Interviewer: The target is the double-stranded RNA-binding domain of ribonuclease 3 from Verminephrobacter eiseniae: DAKTALQEWLASRKMKPPQYQVVARVGAAHCPTFEVACGIPALGLTERGSAGSRQAGEQAAAAAMLATLKA

The starting design is a 90-residue minibinder: SPEAKRRAELKEEYSILRTQRNNIKEVIRDLKDQIRKAKEELERQQAAGNQQEAAATAAKIARLQGPLKQAKRNLKQYERKMRRTKRELA

Folding the sequences together gives this model.
């Protein structure tokens, strides 16, 4: 999955793991959308992803970060 | 001795900074390469009249500009820290 792949990419370069933070929760309580930020402190980069759960939002943010790092 | 310990700590700090600076330089190089390749592809798509594909490629180029600028800023910060640490070792 994207979180594991990103963590491995960073570890191979001796970088600290990614930091995830929910930055918004929108929509109805029974059908929320979580916006999650994925940060790489050593690179000063942040990417975002959204999904219907916190964990899926983290995966989306990690996938966005990998797309920036790897194309 | 306290002096030897201080110098060892500074050398370790410099080594960590150098590793991170090199990582940032690699990321910047890869981002520049991605943008260059995308601009070449955009040119081909526009010449072929592939408007939908061209729009997607242009969006990719635009999306990568922010991360590239941020990585360049972060590189400058690491380079400043390395110079300061090196001066303390002198």
């Amino acid at each position: 999955d994207a979180k594991t792949a990103l963590q491995e990419w960073l570890a191979s370069r001796k970088m600290k793991p990614p930091q995830y933070q929910v930055v918004a929760r929108v929509g109805a309580a029974h059908c929320p959308t979580f916006e999650v930020a994925c940060g790489i402190p050593a690179l000063g980069l942040t990417e975002r992803g959204s999904a219907g759960s916190r964990q899926a939002g983290e995966q989306a943010a990690a996938a966005a970060m990998l797309a920036t790092l790897k194309a | 001795s306290p002096e030897a310990k201080r110098r060892a700590e500074l050398k370790e700090e410099y080594s960590i900074l150098r590793t991170q600076r090199n990582n940032i330089k690699e990321v910047i190089r890869d981002l520049k390469d991605q943008i260059r390749k995308a601009k070449e592809e955009l040119e081909r798509q526009q010449a072929a009249g592939n408007q939908q594909e061209a729009a997607a490629t242009a969006a990719k180029i635009a999306r990568l500009q922010g991360p590239l600028k941020q990585a360049k800023r972060n590189l400058k910060q690491y380079e400043r820290k390395m110079r300061r640490t090196k001066r303390e070792l002198a």

Where do they meet?

Designer: On the binder's first helix, I24 and V27 rest against target L43, with V27 also reaching W9 and L69. Binder N23 and E26 engage target R13, and Q34 hydrogen-bonds to the backbone of target T68. The second helix runs past target A42, L43, L45 and T68. These structures and all the binding effects, however plausible, are computed rather than measured.

Interviewer: My colleague thinks the binder swap E43A weakens binding. Does it?

Designer: No, predicted binding is comparable. Neither side chain makes a lasting contact with the target, and the starting design stays.

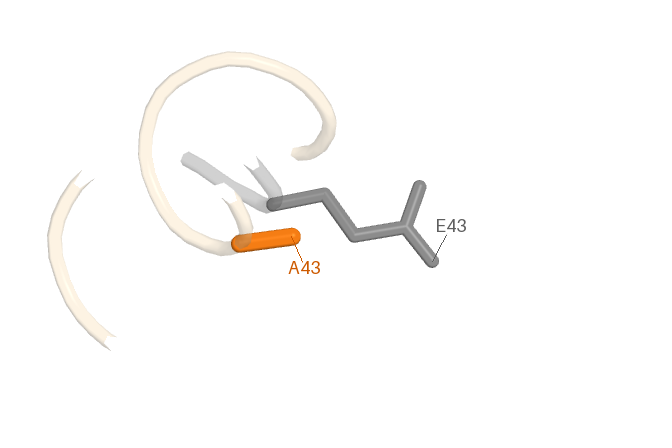
E43A, with the old side chain gray and the new one orange; target residues, otherwise blue, are too distant to appear. Each close-up shows one of several predicted models, with close polar atoms joined by dashes; some don't hold up in repeat predictions, and the text doesn't count them.

Interviewer: What does D30T/Q34K do to binding?

Designer: It greatly strengthens predicted binding, and both swaps carry forward. D30 only grazes target L69, whereas T30 rests against target A71. K34 extends glutamine's backbone hydrogen bonding from target T68 to A67 and K70 as well. A helix end exposes carbonyl oxygens that plausibly suit lysine's positive tip, though this trial cannot divide the credit.

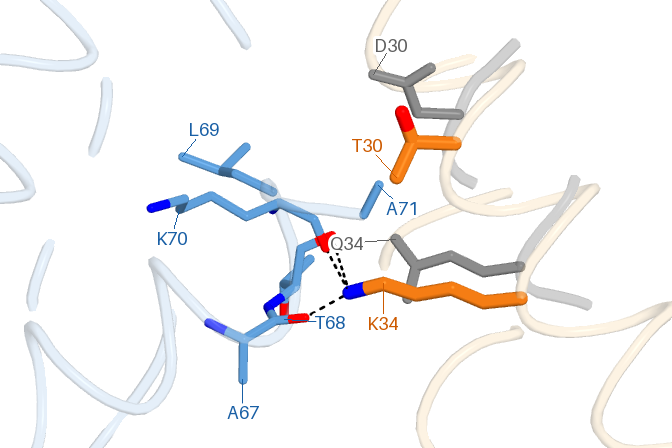
D30T/Q34K beside target residues A67 through A71.

Interviewer: Which way does binding move with T30E/K34H?

Designer: Sharply downward from the best design so far, by prediction. E30 forms a salt bridge with target R13, but H34 merely leans on target K70 and A71, without lysine's hydrogen bonds. Binder V27 also loses target L69. New contacts from binder K60 and L64 apparently cannot compensate.

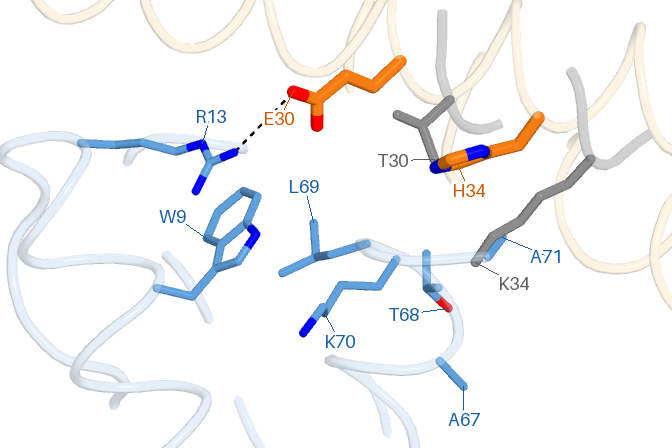
T30E/K34H with target W9, R13 and A67 through A71.

Interviewer: Does Q20M/K34W improve recognition of the target?

Designer: No, predicted recognition is far worse. Beforehand, Q20 skims target K14, M15 and A42, while K34 holds the helix end. The variant cannot be placed reliably, so blaming the missing lysine is only an inference.

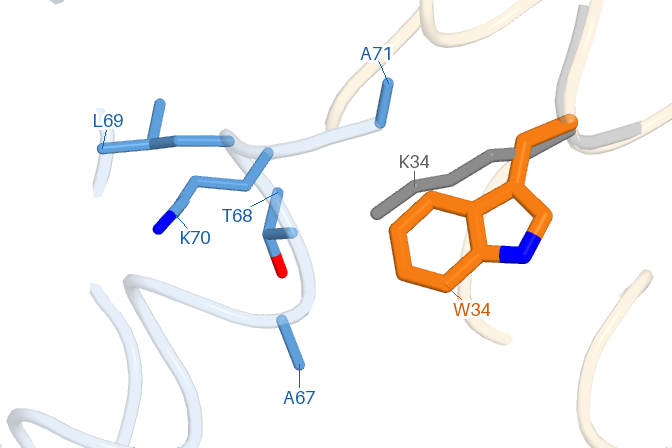
K34W laid onto the earlier design's pose, near target A67 through A71.

Interviewer: My colleague expects I24Y/E26D to bind more poorly than the best design so far. Do you agree?

Designer: Yes, it is predicted to bind much more poorly, with no dependable bound arrangement. Tyrosine may be too bulky where I24 meets target L43, and aspartate may be too short to keep E26's salt bridge with target R13. Either could be responsible.

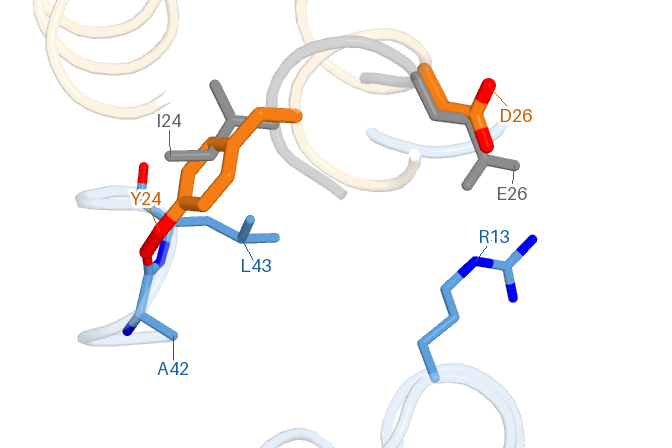
I24Y/E26D with target R13, A42 and L43.

Interviewer: What happens with T30A/A71W in the binder?

Designer: Modelled binding weakens greatly, and the binder's placement becomes uncertain. The threonine that touches the target's last residue is gone. Binder A71, on the second helix, only brushes target L45, and tryptophan may not fit there, but the two effects are not separated.

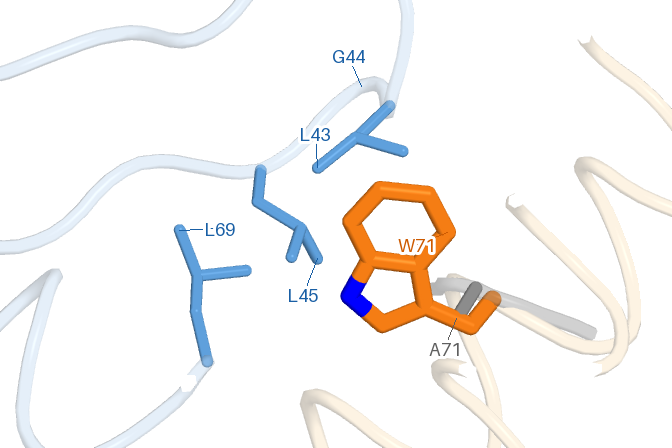
Binder A71W laid onto the earlier design's pose, with target L43, G44, L45 and L69.

Interviewer: In which direction does Y78V take binding?

Designer: Downward, in the prediction. Y78 hydrogen-bonds to the backbone of target A42, while the short, nonpolar valine makes no stable contact. Binder Q20 picks up a bond to that backbone and N74 touches target G44, seemingly without making up the loss.

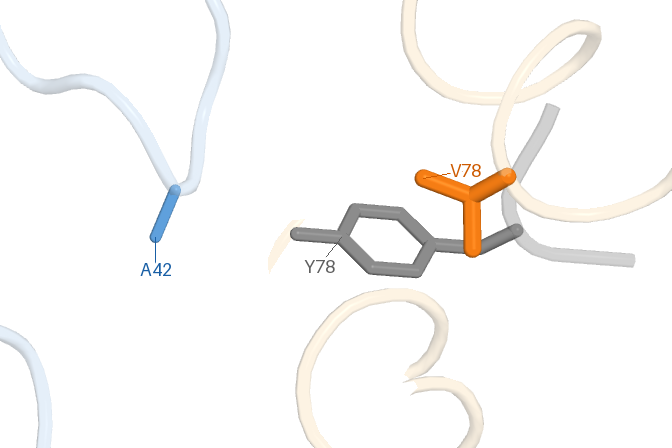
Y78V beside target A42.

Interviewer: Is the target recognized better with I24E/N74Y?

Designer: No, computed recognition is much worse, and no trustworthy pose emerges. I24 and N74 both lie against target L43, and N74 also bonds to its backbone. A charge beside that leucine could be costly, as could a large ring replacing the compact amide.

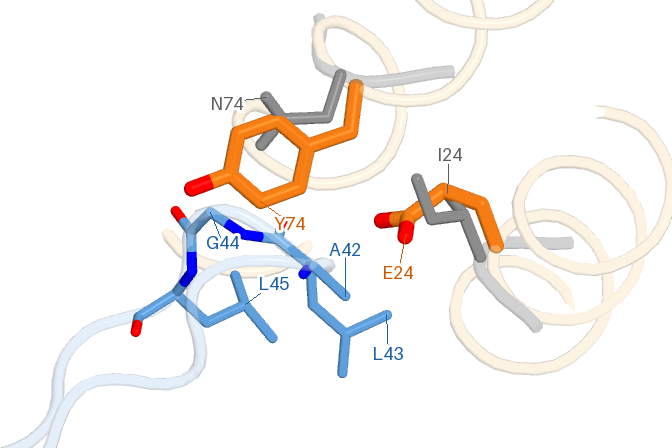
I24E/N74Y laid onto the earlier design's pose, with target A42 through L45.

Interviewer: My colleague suspects that binder A71E alone weakens binding. Is that so?

Designer: Yes, predicted binding falls steeply. The variant has no reliable placement to inspect, but alanine sits close to target L45, and I infer that a longer, charged side chain suits that nonpolar neighborhood poorly.

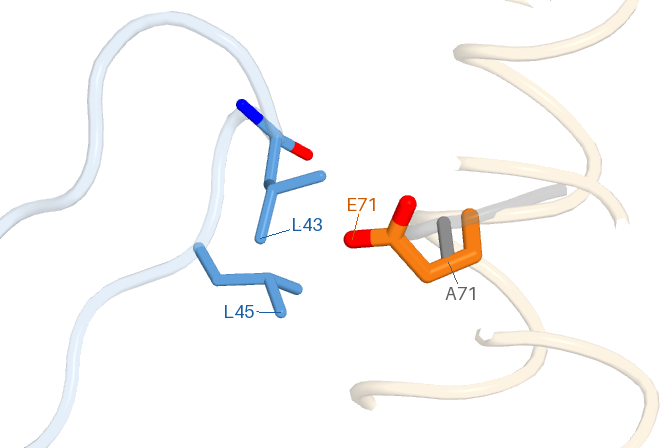
Binder A71E laid onto the earlier design's pose, near target L43 and L45.

Interviewer: And what does binder A71Y do?

Designer: It also weakens predicted binding greatly, again leaving the pose unresolved. Tyrosine is uncharged, so size is the simpler explanation for glutamate, tyrosine and perhaps tryptophan. Alanine's faint contact with target L45 need not mean there is spare room.

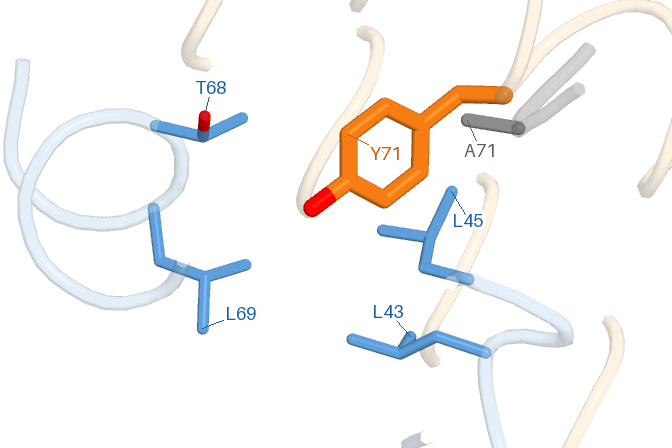
Binder A71Y with target L43, L45, T68 and L69.

Interviewer: Where does binding go with binder swaps V27L/A71G?

Designer: Far downward, as modelled. V27 contacts target L43 and L69; leucine keeps L43 but trades L69 for W9 and M15. G71 grazes target A42 and L43 instead of L45, and binder K34 loses its bonds to target A67 and T68. Leucine may shift the fit, or glycine may loosen its helix.

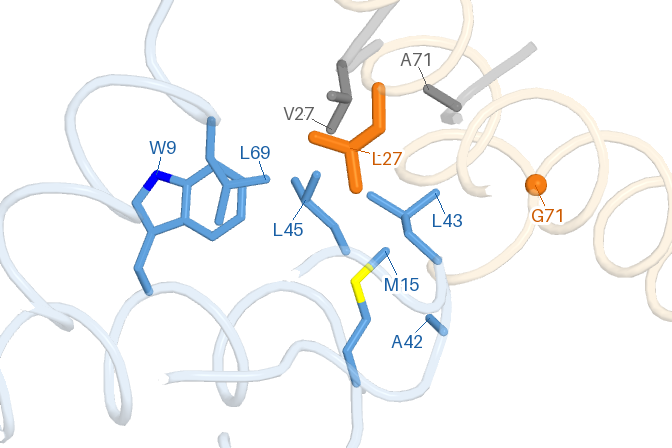
V27L/A71G with target W9, M15, A42, L43, L45 and L69.

Interviewer: Does K34R give better recognition?

Designer: No, predicted recognition worsens greatly. Arginine keeps the backbone bond to target A67 and the contact with target A71, but loses the bonds to T68 and K70. Since the charge is unchanged, lysine's compact tip probably fits this helix end better than arginine's broad, flat group.

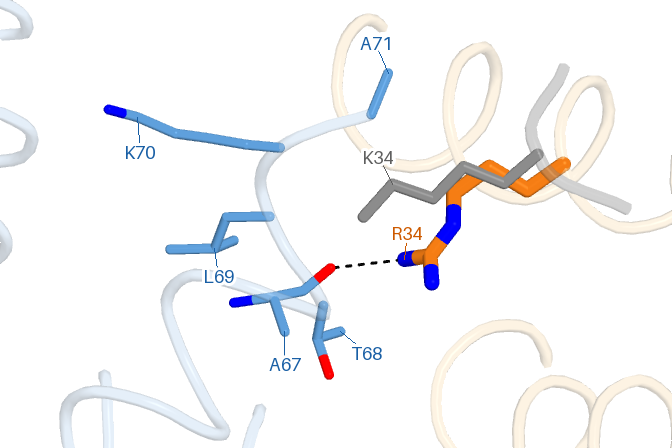
K34R beside target A67 through A71.

Interviewer: My colleague thinks P67H binds more poorly than the best design so far. What is your opinion?

Designer: It is predicted to bind more strongly, and it carries forward. Proline touches only target T68. Histidine keeps that contact, reaches target L45 and E47, and hydrogen-bonds to E47. That reach may explain the gain, along with removing proline from a helix, even though binder K34 gives up its bond to target T68 and its contact with target A71.

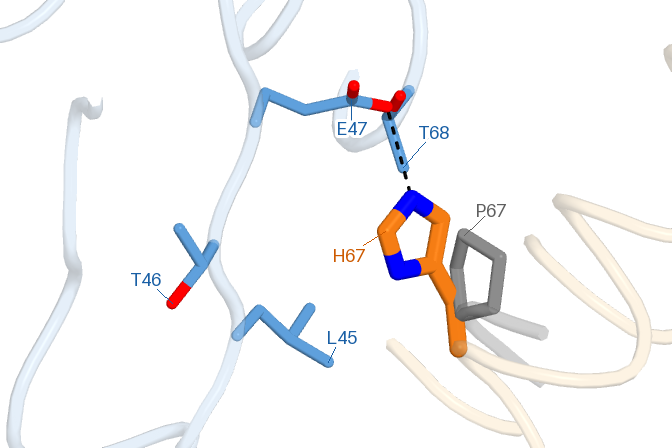
P67H with target L45, T46, E47 and T68.

Interviewer: What does E43A do in this background?

Designer: Nothing notable; predicted binding holds steady. Binder position 43 still has no persistent target contact, and the swap is not kept.

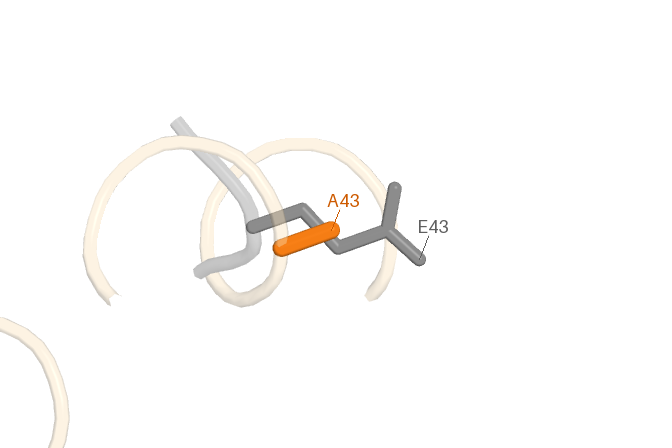
E43A, with no target residue near enough to draw.

Interviewer: Which direction does N23L/H67K send binding?

Designer: Steeply downward, by prediction. L23 nestles among target W9, R13, M15 and L43 but forfeits asparagine's bond to the R13 backbone, and binder Q20 loses its bond to target K14. K67 forms a salt bridge with target E47 and bonds to the T46 backbone, while leaving T68. With gains as well as losses, the contacts do not clearly explain so large a drop.

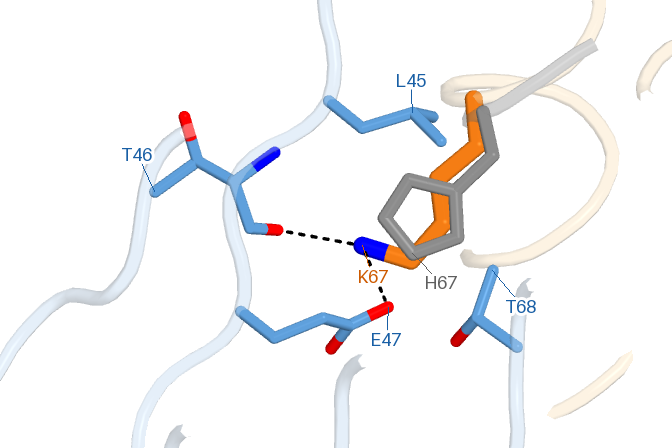
H67K with target L45, T46, E47 and T68.

Interviewer: Does I16E/Q20N improve recognition?

Designer: Yes, predicted recognition improves, and both swaps are kept. The contacts do not show why. Binder position 16 has no steady partner before or after, N20 only skims target M15 and A42 where Q20 bonds to the K14 backbone, and binder H67 loses target L45.

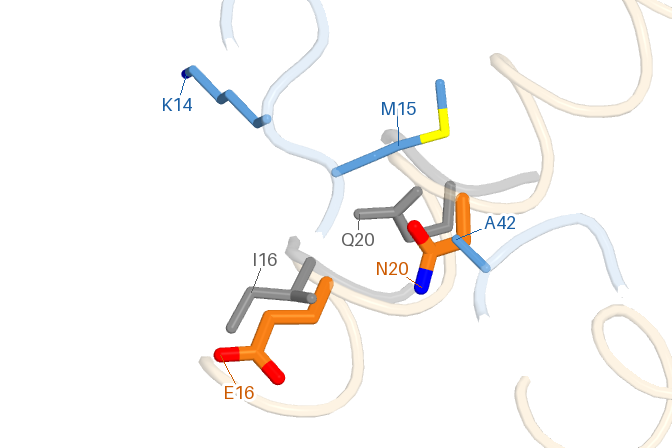
I16E/Q20N with target K14, M15 and A42.

Interviewer: Which design is best overall?

Designer: The one carrying I16E/Q20N/D30T/Q34K/P67H. It is predicted to bind far better than the start, with a confidently modelled interface: SPEAKRRAELKEEYSELRTNRNNIKEVIRTLKDKIRKAKEELERQQAAGNQQEAAATAAKIARLQGHLKQAKRNLKQYERKMRRTKRELA

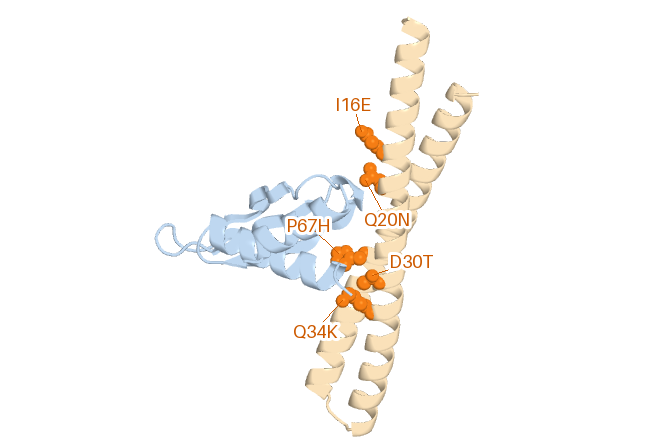
The whole final complex, with the target pale blue, the binder pale orange and side chains that differ from the start as orange spheres.

Interviewer: So what does this target want from a binder?

Designer: The predictions favor lysine at binder position 34 to meet the backbone at the target's helix end, histidine at 67 against target E47, and tyrosine at 78 to reach the target's A42 backbone. Single swaps support each, as they do a small alanine at binder position 71.

Less directly, they favor binder I24 and V27 on the nonpolar patch around target L43, N23 and E26 at target R13, N74 at the target's L43 backbone, and T30 against the target's last residue. Binder R63 adds a salt bridge to target E47, and Q70 covers target L45. E16 and N20 are favored as a pair, for unclear reasons.

The predictions argue against large side chains at binder position 71, against replacing K34 even with arginine, and against assuming that extra packing or a new salt bridge will repay lost backbone hydrogen bonds.